# Fitting a minibinder to a lysine-rich face of a fish interferon

Lysine and arginine make awkward binding partners. Each carries a positive charge at the end of a long, flexible chain, so a binder has to accommodate both a water-loving tip and a greasy stem. The site considered here mixes these residues with histidines and a few hydrophobic side chains. It belongs to an interferon from Euacanthomorphacea, a group of spiny-rayed fishes.

Target sequence: MLNRIFFALLFVSLYSSGSSLNCRWMQDKFKEHNEQMLDLLDTMANNSTNATEDSEGENTVAFPHKLYSHASSASATDKLAFVVQILEETAALFEEDHSAAPWEDSTVDAFLIVLNRQADELSSCIGSHKKKNTKLHMYFKRLSGHILKKMGHSAEAWEMIRTEIEFHVMRAHQLASSPRTAN

Starting binder: QKREERRKIMEEKMKKILQKMEELLKKGIYDENALKKLLNQELNKLYEEEDEEDDDDEDDDELEKEYEEFEKEFDELYDQAEELRKKYKKKQ

Computed backbone of the complex, before any changes:
Amino acid sequence: MLNRIFFALLFVSLYSSGSSLNCRWMQDKFKEHNEQMLDLLDTMANNSTNATEDSEGENTVAFPHKLYSHASSASATDKLAFVVQILEETAALFEEDHSAAPWEDSTVDAFLIVLNRQADELSSCIGSHKKKNTKLHMYFKRLSGHILKKMGHSAEAWEMIRTEIEFHVMRAHQLASSPRTAN
Amino acid sequence: QKREERRKIMEEKMKKILQKMEELLKKGIYDENALKKLLNQELNKLYEEEDEEDDDDEDDDELEKEYEEFEKEFDELYDQAEELRKKYKKKQ
């Protein structure tokens, strides 16, 4: 009787530690998935970007540095929620017509599979976190409106999106890998 | 009250952008792409400033409306800038 109660308490303790450890192990797995996503984004690109630093499209929608800065000060759960939203908004963006992009369909499909898997795994880690970052959502609406729609979903527009998403994948990994708050 | 004050501040910033645009036009800079680039840079600065604001006490629907109103005002600013460009180009 006492040994069974001790086992139950030990099992609950290990299970709770396993949940926290699972989120930690997910950060290591996120590194692997992050590298896969960056490799796939690189494979989608032509060796030379057609856009230069002086290209008109580069100044249309600025990268949301302040949103990342605010997220970096948040709790571990809120940081992961921000990363999940980055991944989900990216997936939604790629639902728009990208047939004009010079990308292999299989490479785009593989990228979206890894991206969605990472979003699902992170969501499982943080549970039912309902708060969405509205400013981040509106930023992705600007990517869709001012780049994709305004430029007719052209190959140039999609190259600008690919480059922007590459930056998000790198910054989201940094955010997810940042030290957790003690306690 | 806080939302109304932020709206007034945004309106003043947009007026300053038009003033900067008109200064370039007075100097004979009528290139559409150069003026668009300036306008985009200034508007992106405004979004960055709004992204930095702490809006913890504002609900998501109101914040979304506020950003949608920014988009409308930016479209109007683009139209106003183009009207100014045409005015100064006509003097040429």

The 92-residue binder meets the target with its second helix, its third helix and the acidic loop between them. Each candidate carries one mutation and is compared with the current lead, which at first is the starting design. All structures and binding changes here are a model's predictions, not experimental observations.

## E52Y

Q: What happens when tyrosine replaces a glutamate in binder helix 2?

A: E52Y is predicted to be severely damaging. E52 lies against the target's K66 and forms a salt bridge with it, while its backbone hydrogen-bonds to the target's H70. Tyrosine removes the charge and adds a bulky ring. Either could be responsible, since the model cannot place this candidate with confidence.

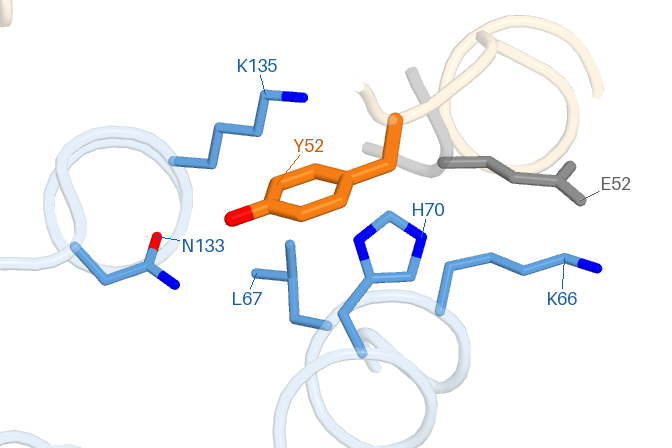
E52Y laid onto the earlier pose, with the old side chain gray, the new one orange and target residues, including K66 and H70, blue. These views use one predicted model apiece and draw its polar contacts as dashes; the description keeps to bonds found in a majority of the models.

## D51V

Q: How does valine fare one position earlier?

A: Computed binding goes down sharply. D51 touches the target's L67, and its backbone hydrogen-bonds to the target's K135. Valine might seem a natural partner for leucine, but it gives up a negative charge in a lysine-rich neighborhood. No dependable pose emerges to test that explanation.

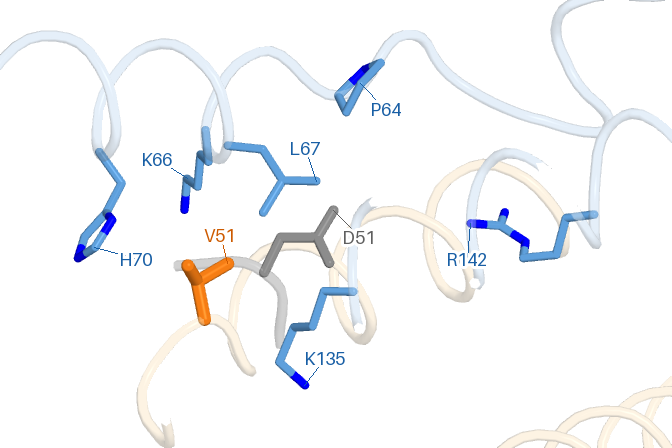
D51V near target residues K66, L67 and K135.

## N44D

Q: What does swapping an amide for an acid do at position 44?

A: The calculation strongly disfavors N44D. From helix 2, N44 hydrogen-bonds to the target backbone at N59 and A62 and rests against A62. Aspartate has nearly the same shape but cannot donate a side-chain hydrogen bond, and backbone carbonyls would repel it. This remains an inference, as the candidate's placement is uncertain.

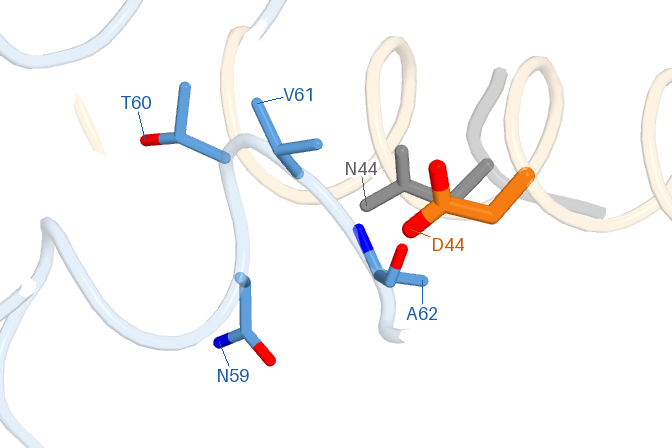
N44D laid onto the earlier pose, beside target residues N59 through A62.

## L63Q

Q: How does binder helix 3 respond to glutamine in place of leucine?

A: Predicted affinity decreases. L63 nestles against the target's T134 and K135, whereas Q63 reaches only T134. The binder's D51 also loses its backbone bond to K135, and a new salt bridge from binder E64 to target K132 does not make up the difference. Leucine probably makes the better cushion for the lysine's hydrocarbon stem.

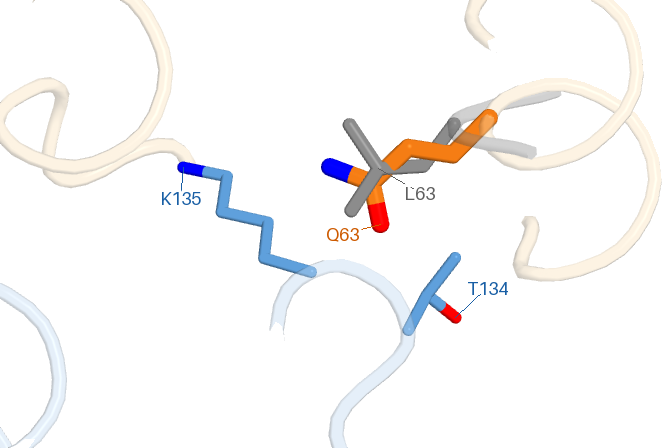
L63Q beside target residues T134 and K135.

## E64Q

Q: What is the effect of neutralizing the next residue along?

A: E64Q is predicted to be tolerated, with essentially no change. Like the glutamate, Q64 touches the target's M138, and it adds contact with T134. Elsewhere, binder D60 loses its hydrogen bond to T134 and binder N40 loses touch with N59. The charge at 64 appears dispensable, but the lead keeps E64.

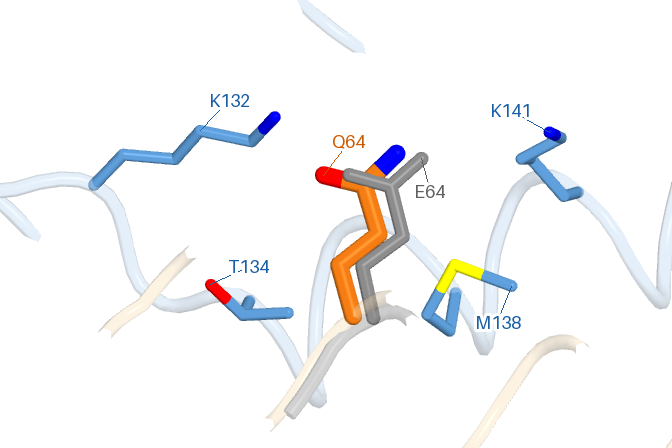
E64Q with target residues K132, T134, M138 and K141.

## E52T

Q: And if position 52 takes a small polar residue?

A: E52T is predicted to be harmful, though less so than tyrosine. Threonine still touches the target's K66, but the salt bridge and the backbone bond to H70 disappear. Both substitutions remove the acid, which suggests that pairing charges with K66 matters.

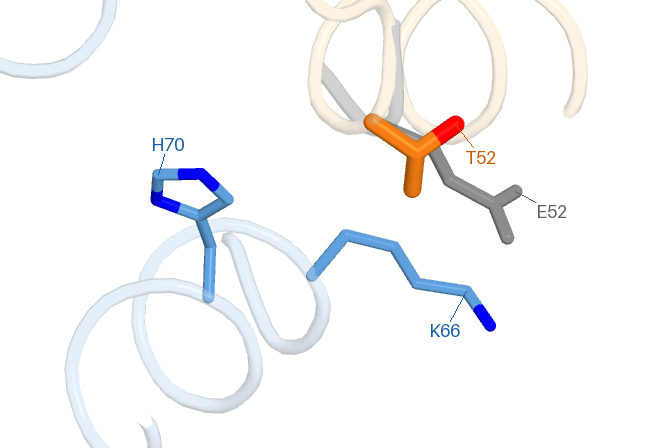
E52T near target residues K66 and H70.

## Y47A

Q: What follows from trimming a helix 2 tyrosine to alanine?

A: Predicted affinity falls steeply. Y47 lies against the target's R142, and an aromatic ring offers arginine a broad surface that a methyl group cannot. Losing that surface is the likely cause, although the model finds no reliable arrangement for this complex.

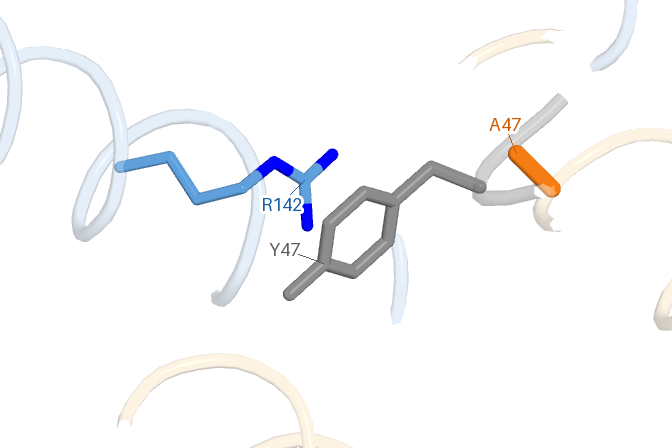
Y47A beside target residue R142.

## Y67D

Q: How does an acid compare with the tyrosine in helix 3?

A: Y67D is heavily disfavored by the calculation. Y67 spans the target's K135 and M138. Aspartate could in principle attract the lysine, but it is short and a poor neighbor for methionine. With the pose left uncertain, the best guess is that this spot needs nonpolar coverage more than another charge.

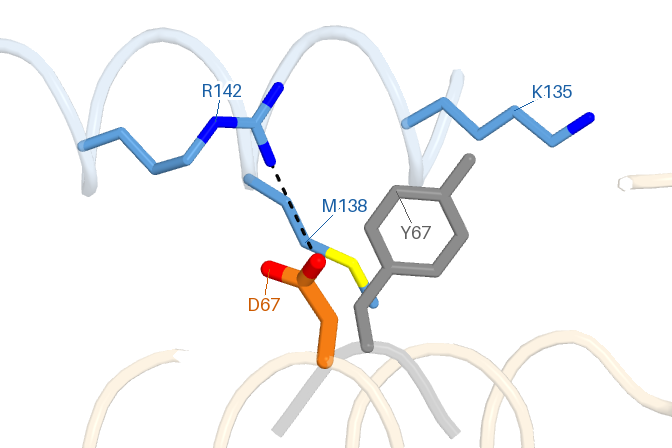
Y67D with target residues K135, M138 and R142.

## E71I

Q: What does isoleucine do one helical turn further on?

A: Computed binding drops a long way. The binder's E71 touches the target's R142 and hydrogen-bonds to H146. Isoleucine can neither accept that bond nor offset the arginine's charge, which plausibly explains the loss. The model offers no trustworthy pose for it.

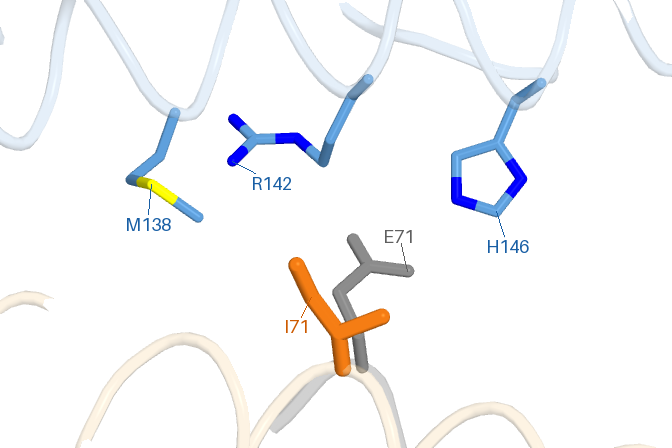
E71I laid onto the earlier pose, near target residues M138, R142 and H146.

## D55T

Q: What happens when a loop aspartate becomes threonine?

A: D55T is predicted to be advantageous. D55 forms a salt bridge with the target's K135, while T55 hydrogen-bonds to that lysine and also fits against it. With other acids nearby, a close fit may be worth more than one more charge. The gain comes even though binder N40 loses contact with N59 and binder E52 loses its backbone bond to H70. This candidate becomes the current lead.

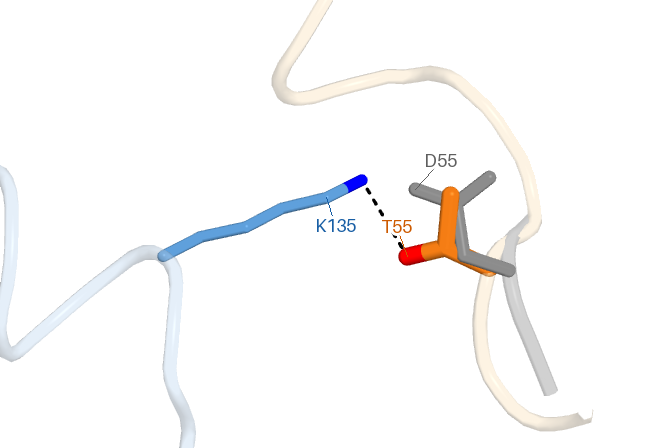
D55T beside target residue K135.

## D51K

Q: With T55 in place, what does reversing the charge at 51 do?

A: The calculation disfavors D51K by a wide margin. Where aspartate touches the target's L67 and bonds to K135 through its backbone, lysine would bring a longer, positive side chain close to K66 and K135. Repulsion is a reasonable suspect, but the binder's position is too uncertain to say.

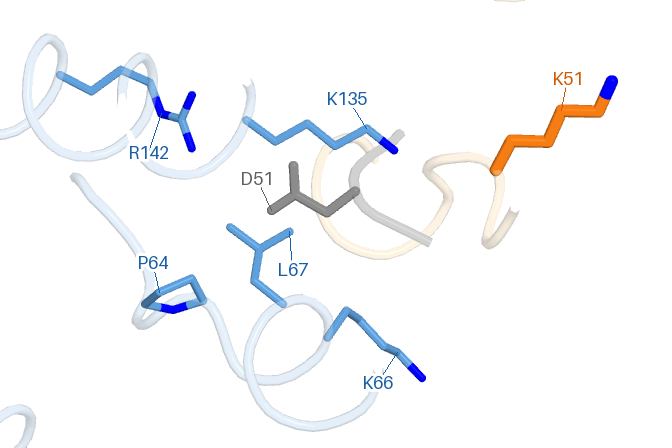
D51K laid onto the earlier pose, among target residues including K66, L67 and K135.

## E50M

Q: How does methionine fare near the end of helix 2?

A: Predicted affinity increases. Both E50 and M50 hydrogen-bond to the target's K135 through the backbone, and neither side chain makes a direct contact. Further off, binder E71 gives up the target's H146 and forms a salt bridge with R142. The contacts do not clearly explain the gain, though methionine might steady the helix by thinning a crowd of acids. The current lead is now E50M/D55T.

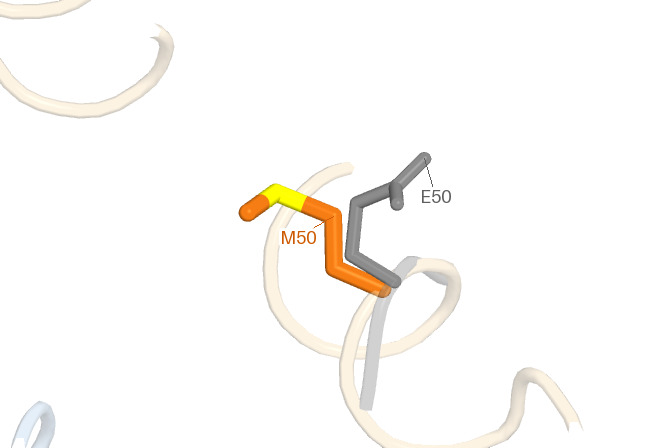
E50M, with no target residue close enough to be drawn.

## D51N

Q: What if position 51 keeps its shape but loses its charge?

A: D51N is predicted to be very damaging. Asparagine retains both the contact with the target's L67 and the backbone bond to K135. However, binder L63 slips off K135 and binder Y67 slips off M138. Because the shapes are so alike, this points to the charge, which may help organize the basic patch even without a direct salt bridge.

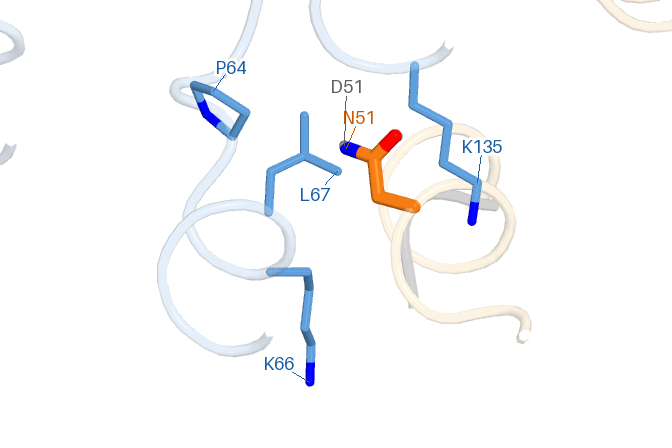
D51N near target residues P64, K66, L67 and K135.

## E48D

Q: What comes of shortening a helix 2 acid by one carbon?

A: E48D is predicted to be harmless, leaving binding about level. Either acid touches the target's K66, and binder N40 picks up a hydrogen bond to the target backbone at G57. Length seems to matter little here, and the current lead keeps E48.

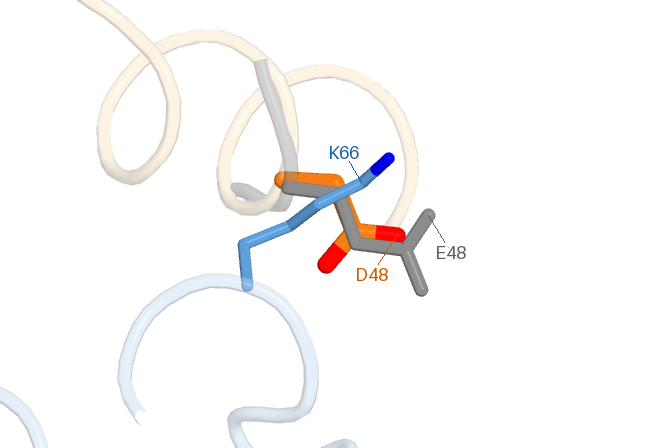
E48D beside target residue K66.

## D51W

Q: What does a large aromatic ring do at position 51?

A: Computed binding goes down dramatically. W51 keeps the backbone bond to the target's K135 and leans on that lysine instead of L67, and the whole binder shifts. Binder M50 and T55 lose their hydrogen bonds to K135, and E52 no longer lies against K66. New bonds from binder N44 to R142 and from E71 to H146 do not compensate. Bulk probably compounds the loss of charge shared by every substitution tried here.

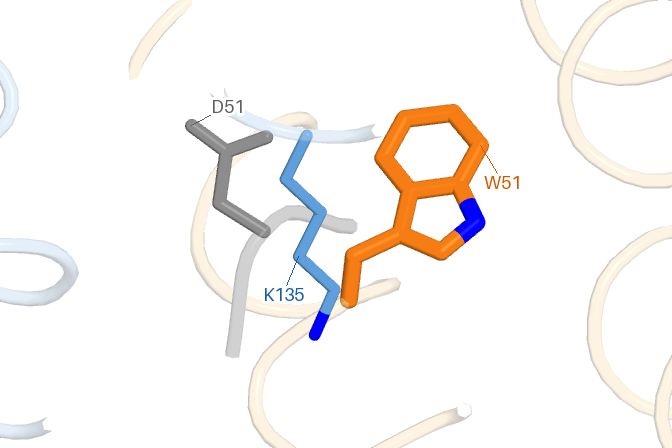
D51W beside target residue K135, with the old binder laid onto the new pose.

## The resulting design

The best design overall is E50M/D55T. It has a confidently modelled interface, and its predicted binding is far better than that of the starting design.

Final binder: QKREERRKIMEEKMKKILQKMEELLKKGIYDENALKKLLNQELNKLYEEMDEEDTDDEDDDELEKEYEEFEKEFDELYDQAEELRKKYKKKQ

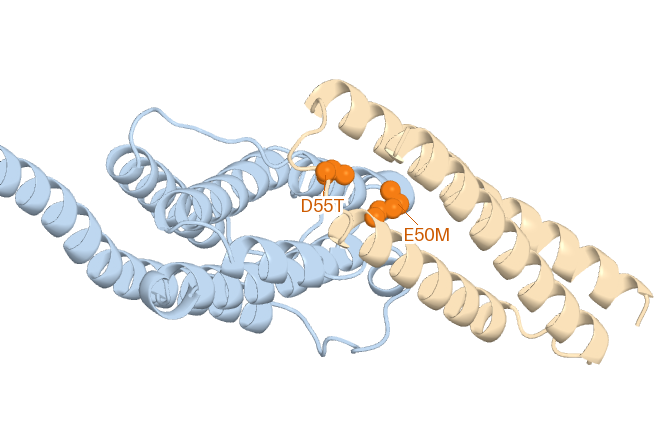
The whole final complex, with the target pale blue, the binder pale orange and the side chains that differ from the start as orange spheres.

## What this target wants from a binder

The predictions favor a binder that wraps the target's K135. Backbone groups at binder positions 50, 51 and 53 hydrogen-bond to it, T55 adds a hydroxyl and a close fit, and L63 and Y67 supply nonpolar surface. Y67 also covers the target's M138, while Y47 lies against R142.

Negative charge is favored at particular binder positions: aspartate at 51, glutamate at 52 for the target's K66, and glutamate at 71 for R142. Position 44, beside the target's A62, prefers asparagine to aspartate. There is more freedom elsewhere, with methionine preferred to glutamate at 50, glutamine tolerated at 64 and either acid accepted at 48.

The calculations argue against removing the acids at 51, 52 or 71, replacing either interface tyrosine with a small residue, or making position 63 polar. Even on this positively charged surface, they favor well-placed acids alongside close nonpolar contact over simply adding more negative charge.